Interviewer: The target is the Mrr-like N-terminal domain-containing restriction system protein from Viridibacillus. The site spans several helices and neighbouring loops, and our design is a 75-residue minibinder.

The target sequence is: MSKEQYHAGNSLTLRLRKSDEGIMRWAGAQSEIGDSIRFLIEQEIQRNGFKDLSLEIKNKRPILPTSTDIEPNLLAYLYNRNEPVAINDAYEEMRELFEITEDEARITVRDGQEPQWKNNVRWASQQLNIKNFIRKDSQYGYWEISEDGKVYYEKTQNNITMQKEVAHKPI

The starting binder is: MEEIDYVVAYRKRLPDGRVRPVATVLFAPEDESDEEIVRRAEALVAADGGVVVRVRTLDPDPRVLYLLPDARRLV

Backbone model:
Amino acid sequence: MSKEQYHAGNSLTLRLRKSDEGIMRWAGAQSEIGDSIRFLIEQEIQRNGFKDLSLEIKNKRPILPTSTDIEPNLLAYLYNRNEPVAINDAYEEMRELFEITEDEARITVRDGQEPQWKNNVRWASQQLNIKNFIRKDSQYGYWEISEDGKVYYEKTQNNITMQKEVAHKPI
Amino acid sequence: MEEIDYVVAYRKRLPDGRVRPVATVLFAPEDESDEEIVRRAEALVAADGGVVVRVRTLDPDPRVLYLLPDARRLV
Repeated sequence: MSKEQYHAGNSLTLRLRKSDEGIMRWAGAQSEIGDSIRFLIEQEIQRNGFKDLSLEIKNKRPILPTSTDIEPNLLAYLYNRNEPVAINDAYEEMRELFEITEDEARITVRDGQEPQWKNNVRWASQQLNIKNFIRKDSQYGYWEISEDGKVYYEKTQNNITMQKEVAHKPI
Repeated sequence: MEEIDYVVAYRKRLPDGRVRPVATVLFAPEDESDEEIVRRAEALVAADGGVVVRVRTLDPDPRVLYLLPDARRLV
């Protein structure tokens, strides 16, 4: 495969992005940044040789639960509360149920205005609403399980399994 | 006898090596022991290729039955 070749006198360049605030702060703390970078790279070579670390970054990028993962858990939560729930409380409960870490919680949608995990919960709630599992007459900013939602949840209690491994049902 | 709803949080390793947070609900009678509930959770999660992170009751003031120490979680 063709790769760029590097020679003495060449520069290694890293264009900083808005998301690189940690790198920016780290770089500002170095009195001789070139020496610090050499130290880190030589230390990495000593530990792992010439491993392609860009592949490690792809494999370590966090994945958030999808709205499909969240939907049955949100339904279970609303069922067990069996009362109107403030939407913000439901968001925080879904974060807690999935053990979403601080690093995962910092992932935002493209405009930077909303955490992606909250957006995924909102999509899950929209699916419940389409299925009529959330009451339509709730006070603004609240969710409450509907009678249809209770019936559906109770049917699933006898045979709850991993949702992703359940075969598609024709009915 | 009443059943109690538990939530099982776990981490699932995907075929490409990435790790995904997942949660599922488990039902057990009130008198089932914590150890049996955790064992059932581990079996359920292992069938999905995961490792249990936390088992707790599903209510506003939850009781935690199991918590995986941070050093043992999948990367």

How do they meet?

Designer: The binder presents three strands and some loop residues to the target. All structures and outcomes here are model predictions, so experiments might show something different.

Interviewer: The first candidate is Glu3Ile, on the binder's first strand, where glutamate has no lasting target contact. Does it make a better or a worse binder?

Designer: A far better one, by prediction, and it becomes the current lead. Ile3 only grazes target Gln157 and Thr161. Elsewhere, binder Asp5 settles against target Tyr153, and binder Arg11 trades a hydrogen bond to target Phe98's backbone for a salt bridge with target Glu104. Losing the negative charge may matter more than isoleucine's light contacts.

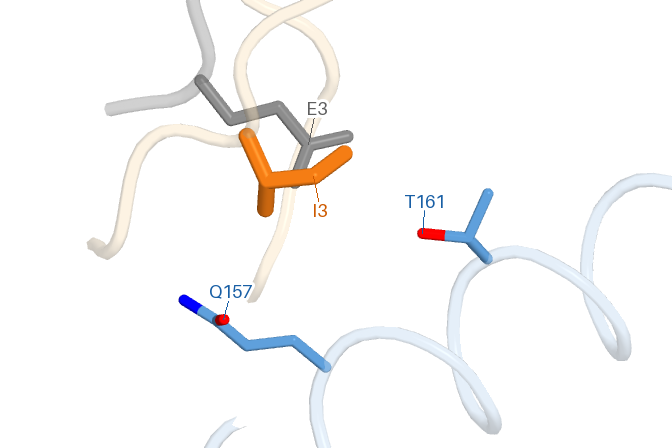
Glu3Ile beside target Gln157 and Thr161, with the old side chain gray, the new one orange and target residues blue. Each close-up shows one of several predicted models, with close polar atoms joined by dashes; the description keeps to bonds found in a majority of the models.

Interviewer: Binder Asp5 hydrogen-bonds to target Asn80, Tyr153 and Gln157, while Asp59, in a binder loop, has no steady partner. What is your verdict on Asp5Asn+Asp59Pro?

Designer: Favourable; predicted binding goes up, and both substitutions carry forward. Asn5 hydrogen-bonds to and rests against target Asn80 and Tyr153, and Pro59 meets target Tyr77 and Arg81. Shedding acidic groups may suit a site with many of its own, but I cannot credit either substitution alone.

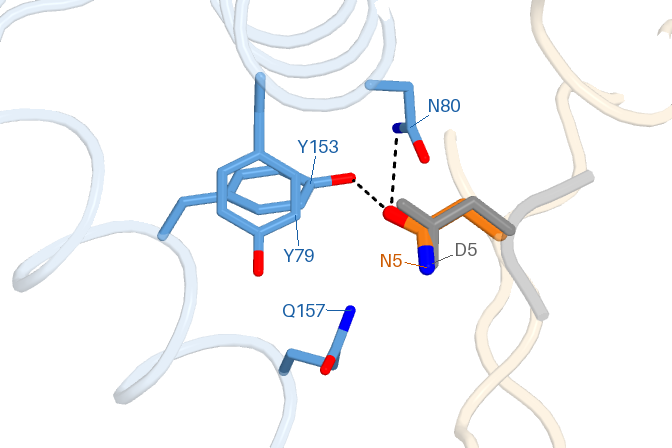
Asp5Asn among target Tyr79, Asn80, Tyr153 and Gln157.

Interviewer: In the current lead, Ile3 lies against target Gln157. Does Ile3Leu raise, lower or preserve binding?

Designer: It preserves predicted binding, so the lead stands. Leu3 touches the same glutamine, suggesting that the branching of this hydrophobic side chain matters little.

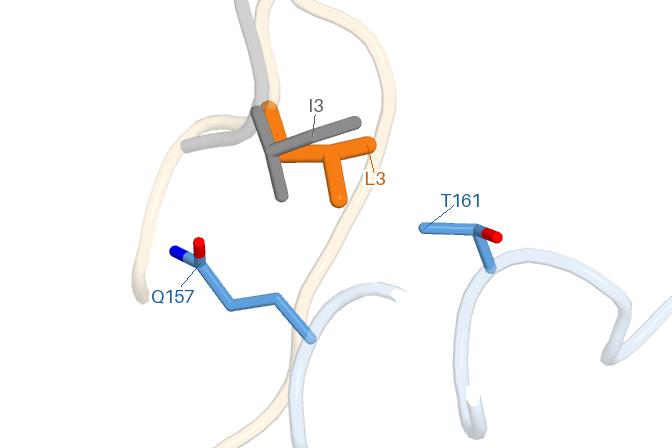
Ile3Leu near target Gln157 and Thr161.

Interviewer: On the binder's second strand, Arg20 lies along target Ile63, Leu64 and Pro65 and forms a salt bridge with Asp69. Binder Val22 brushes target Phe98. Should Arg20Lys+Val22Met bind worse than the current lead?

Designer: No, it is predicted to bind better, and it becomes the lead. Lys20 keeps target Ile63 and the salt bridge, while Met22 rests against target Asp69. Methionine's longer reach is a plausible contributor, though this pair does not isolate it.

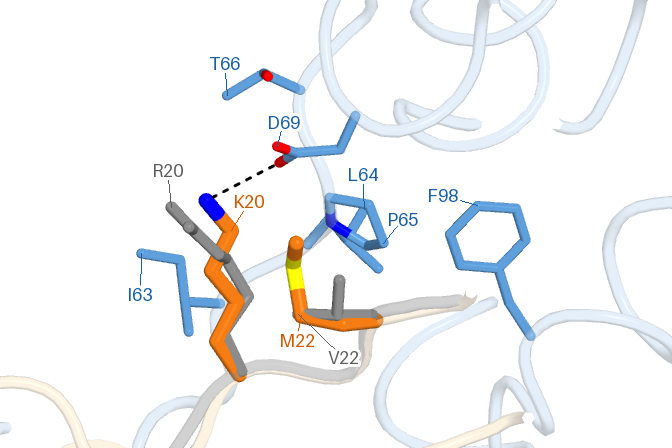
Arg20Lys+Val22Met with target Ile63, Leu64, Pro65, Asp69 and Phe98.

Interviewer: Binder Val7, on the first strand, contacts target Leu97, and binder Met22 contacts target Asp69. Say whether Val7Lys+Met22Lys raises binding.

Designer: It doesn't; it lowers predicted binding sharply. Lys22 forms a salt bridge with target Asp69 and Lys7 still reaches target Leu97, but other binder residues lose contacts with target Ala76, Asn80 and Ile100. The cost of stripping water from a charge beside leucine may outweigh the new bridge, although either lysine could be responsible.

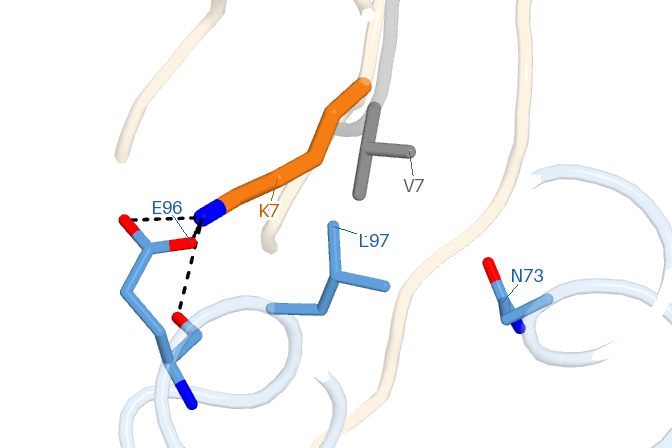
Val7Lys beside target Asn73, Glu96 and Leu97.

Interviewer: Met22Gln+Leu58Ala changes that same methionine and a binder loop leucine nestled against target Ala76, Asn80 and Leu97. Does it improve complementarity?

Designer: No, predicted binding worsens greatly. The binder cannot be placed reliably, so I have no new contacts to describe. Alanine may be too short to cover the patch that leucine fills, and the more polar glutamine could also contribute.

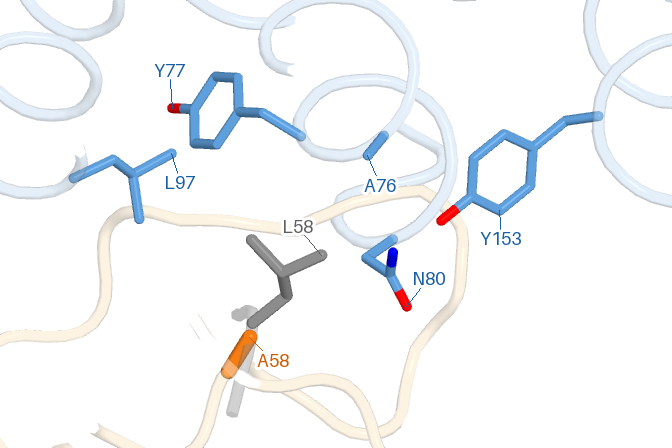
Leu58Ala, laid onto the earlier design's pose, with target Ala76, Tyr77, Asn80 and Leu97.

Interviewer: Binder Met22 meets target Asp69, and Val53, on the binder's third strand, meets target Glu99. Is Met22Phe+Val53Asn a better or a worse binder?

Designer: Neither; it stays comparable in the prediction, and the lead is unchanged. Phe22 keeps the contact with target Asp69, while Asn53 only skims target Glu99. Position 22 appears to accept another large nonpolar side chain.

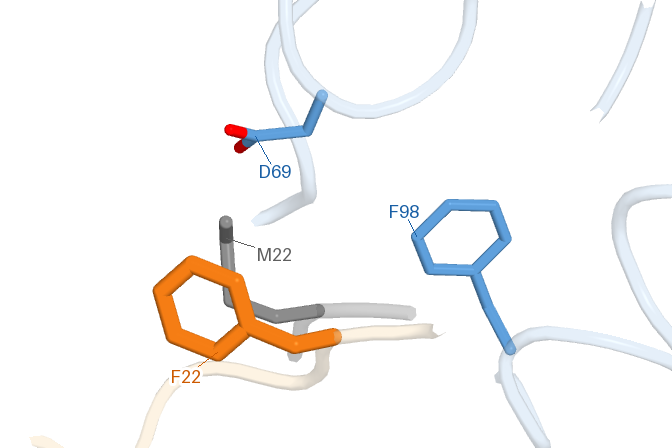
Met22Phe near target Asp69 and Phe98.

Interviewer: Near the binder's end, Arg72 forms a salt bridge with target Glu99, and Val75 has no stable contact. How do you judge Arg72His+Val75Met?

Designer: Neutral; computed binding is flat. His72 lightly touches target Thr101, and Met75 finds no steady partner. The lost bridge seems dispensable, perhaps because binder Arg54 also pairs with that glutamate.

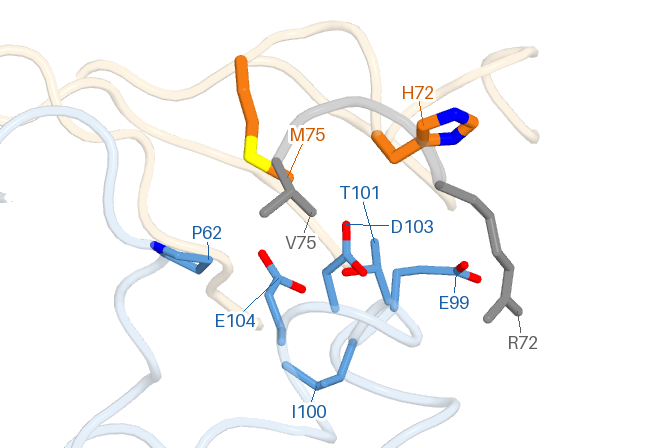
Arg72His+Val75Met with target Glu99, Thr101 and neighbouring residues.

Interviewer: Thr24, on the binder's second strand, grazes target Asn73. Arg54, on its third, leans on target Glu99 and pairs with its charge. Does Thr24His+Arg54Asn raise, lower or preserve binding?

Designer: It is expected to preserve it. His24 remains in marginal contact with target Asn73, and Asn54 stays against target Glu99, now hydrogen-bonding to it. That bond may compensate for the salt bridge.

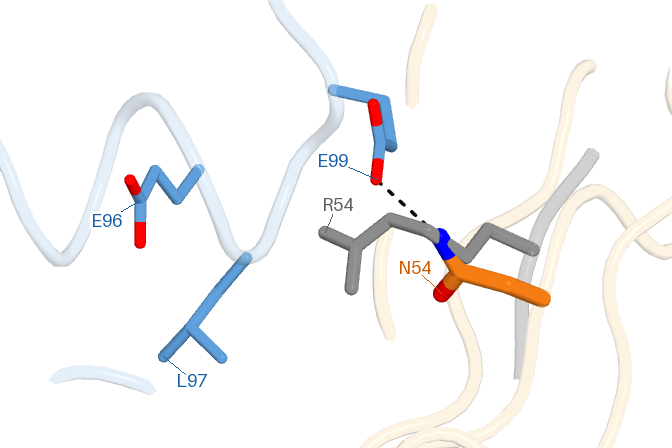
Arg54Asn beside target Glu96, Leu97 and Glu99.

Interviewer: Binder Val7 and Leu58 both touch target Leu97, with Leu58 also reaching target Ala76 and Asn80. Should Val7Phe+Leu58Val bind worse than the current lead?

Designer: No, about the same, as modelled. Phe7 spreads across target Ala76, Tyr77, Asn80 and Leu97, while Val58 contacts target Tyr77, Asn80, Arg81 and Leu97. The larger ring may fill space that the smaller valine leaves. Neither substitution is kept.

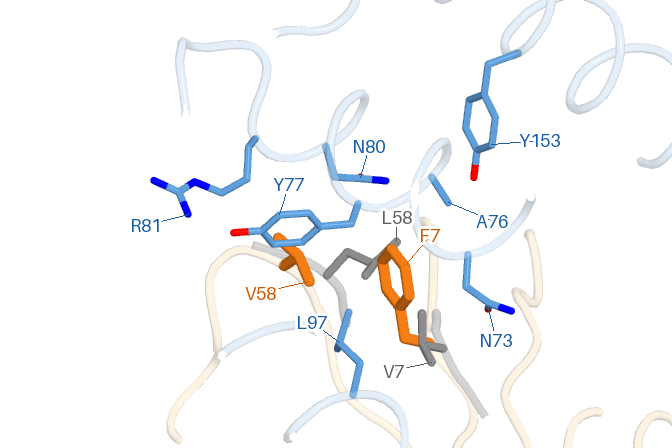
Val7Phe+Leu58Val with target Ala76, Tyr77, Asn80, Arg81 and Leu97.

Interviewer: Binder Asn5 hydrogen-bonds to target Asn80 and Tyr153. Phe27, on the binder's second strand, lies against target Tyr153, Gln157 and Ile160. Say whether Asn5His+Phe27Met raises binding.

Designer: It doesn't; predicted binding is flat. His5 contacts target Tyr79, Asn80 and Tyr153 and hydrogen-bonds to Tyr153 and Gln157. Met27 retains target Gln157 and Ile160. Each replacement probably preserves enough of the original chemistry, polar at 5 and hydrophobic at 27.

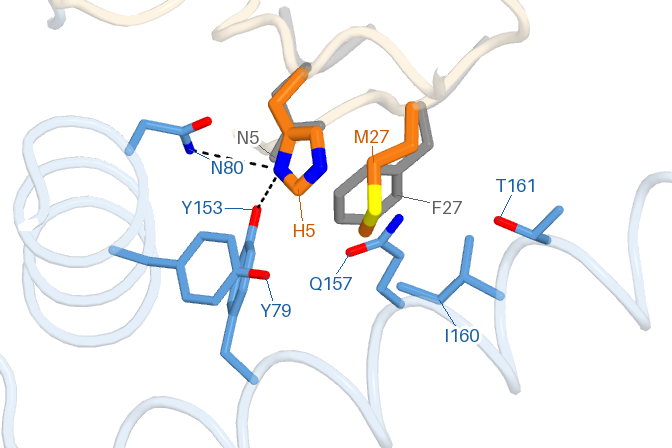
Asn5His+Phe27Met among target Tyr79, Asn80, Tyr153, Gln157 and Ile160.

Interviewer: Binder Pro59 sits against target Tyr77 and Arg81. Does Pro59Arg improve the fit?

Designer: No, modelled binding is essentially unchanged. Arg59 makes no persistent target contact, which suggests that proline's contacts contribute little.

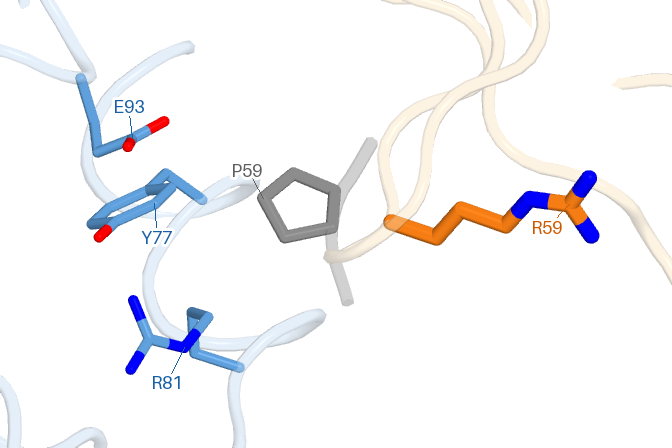
Pro59Arg near target Tyr77, Arg81 and Glu93.

Interviewer: Ala9, on the binder's first strand, touches target Glu99, and Arg18, on its second, touches target Ile63. Does Ala9Tyr+Arg18Glu make a better or a worse binder?

Designer: A far worse one, by prediction, with no trustworthy bound arrangement. Tyrosine may be too bulky where alanine approaches the target, and the charge reversal at 18 may be unwelcome at an acidic site. The pair cannot separate these explanations.

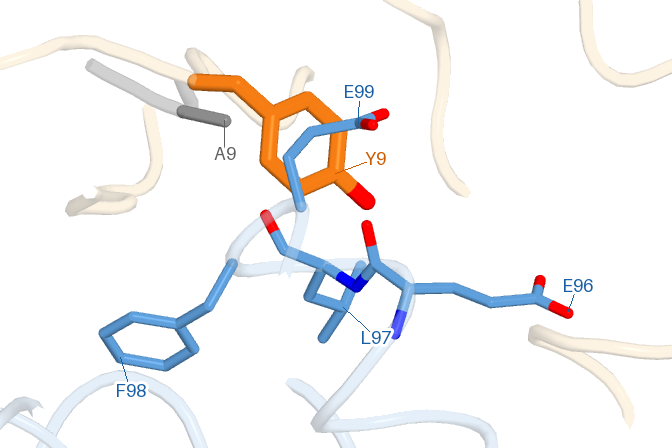
Ala9Tyr, laid onto the earlier design's pose, with target Glu96, Leu97, Phe98 and Glu99.

Interviewer: Binder Ile3 contacts target Gln157, and binder Pro59 contacts target Tyr77 and Arg81. What verdict would you give Ile3Leu+Pro59Gly?

Designer: Neutral; predicted binding holds level. Leu3 keeps target Gln157, and Gly59 just brushes target Asn80. Since flexible glycine is tolerated, the loop apparently does not need proline's rigidity.

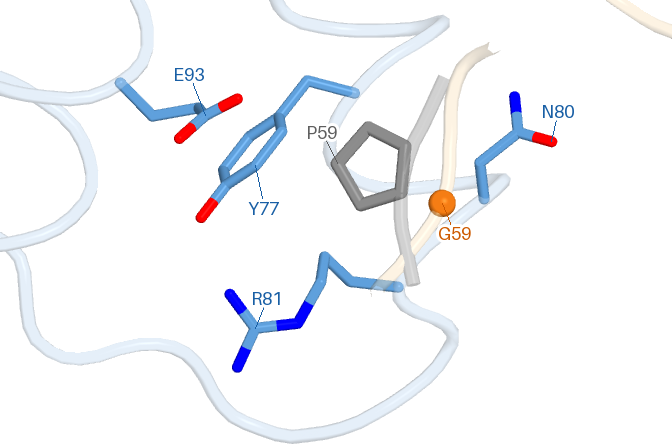
Pro59Gly beside target Tyr77, Asn80, Arg81 and Glu93.

Interviewer: Binder Asn5 bonds to target Asn80 and Tyr153, while binder Lys20 touches target Ile63 and pairs with Asp69. Does Asn5His+Lys20Arg raise, lower or preserve binding?

Designer: It preserves computed binding. His5 hydrogen-bonds to target Asn80, Tyr153 and Gln157. Arg20 keeps the salt bridge and regains target Leu64 and Pro65. Either positive residue seems adequate, which hints that Met22 mattered more in the earlier Arg20Lys+Val22Met gain.

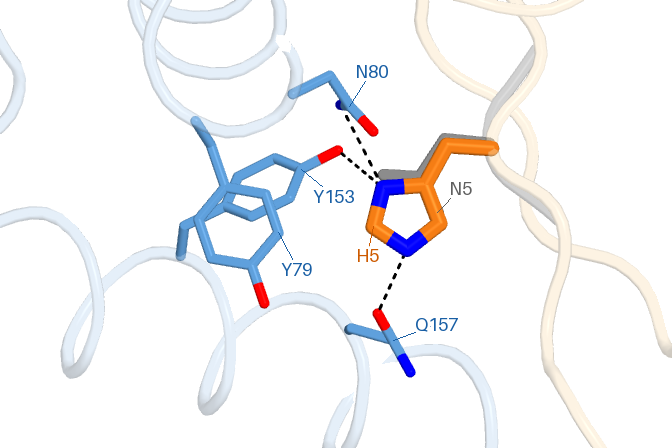
Asn5His among target Tyr79, Asn80, Tyr153 and Gln157.

Interviewer: Binder Ala9 and Arg54 both contact target Glu99, the arginine with a salt bridge. Should Ala9Phe+Arg54Val bind worse than the current lead?

Designer: Yes, far worse in the prediction, and no dependable placement emerges. Both candidates with an aromatic ring at position 9 fare badly, so crowding there is a reasonable inference. Valine also removes the polar interaction at 54, which could add to the damage.

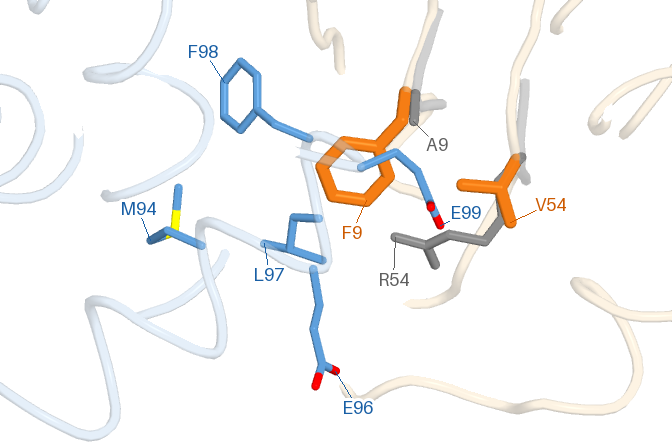
Ala9Phe+Arg54Val, laid onto the earlier design's pose, with target Met94, Glu96, Leu97, Phe98 and Glu99.

Interviewer: Binder Arg54 pairs with target Glu99, and binder Leu58 covers target Ala76, Asn80 and Leu97. Say whether Arg54Gln+Leu58Phe raises binding.

Designer: It doesn't; it lowers predicted binding. Gln54 scarcely reaches target Glu99, while Phe58 keeps leucine's partners and adds target Tyr77. Binder Ala9, Arg11 and Pro59 lose their respective contacts with target Glu99, Glu104 and Arg81. The ring may nudge the binder out of position, though the weaker contact at 54 could also matter.

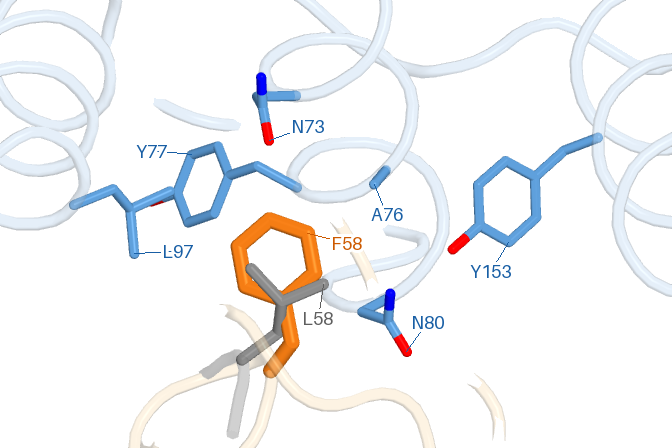
Leu58Phe with target Ala76, Tyr77, Asn80 and Leu97.

Interviewer: Which design ranks best overall?

Designer: The one carrying Glu3Ile+Asp5Asn+Arg20Lys+Val22Met+Asp59Pro. It is predicted to bind far better than the start, and its interface is modelled with confidence.

Its sequence is: MEIINYVVAYRKRLPDGRVKPMATVLFAPEDESDEEIVRRAEALVAADGGVVVRVRTLPPDPRVLYLLPDARRLV

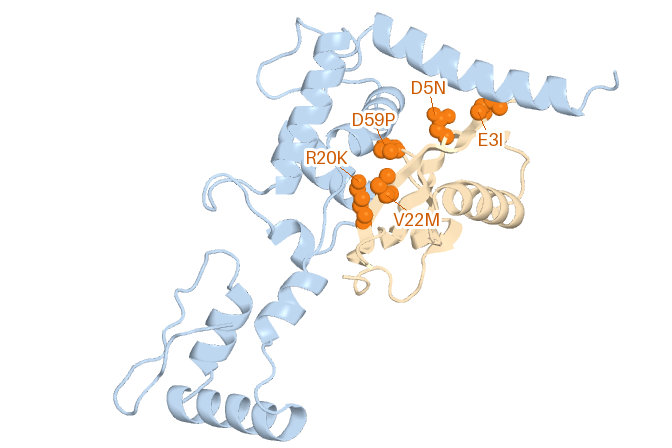
The whole final complex, with the target pale blue, the binder pale orange and side chains that differ from the start as orange spheres.

Interviewer: What does this target want from a binder?

Designer: Facing target Asn80, Tyr153, Gln157 and Ile160, the predictions favour uncharged binder residues: isoleucine or leucine at 3, a hydrogen-bonding asparagine or histidine at 5, and phenylalanine or methionine at 27. Over target Ala76 and Leu97, they favour hydrophobic residues of balanced size at binder positions 7 and 58, either valine with leucine or phenylalanine with valine.

Near target Asp69, they favour a positive residue at binder position 20 and methionine or phenylalanine at 22. Binder Ala23, never varied, adds a backbone hydrogen bond to target Asn73. Around target Glu99, they favour a small alanine at binder position 9 and a hydrogen-bond donor such as arginine or asparagine at 54, with binder Arg11 reaching target Glu104. Binder position 59 accepts proline, arginine or glycine.

The predictions argue against glutamate at 3 and, less certainly because these substitutions come in pairs, against aromatic rings at 9, lysines at 7 and 22, glutamate at 18, and alanine or phenylalanine at 58.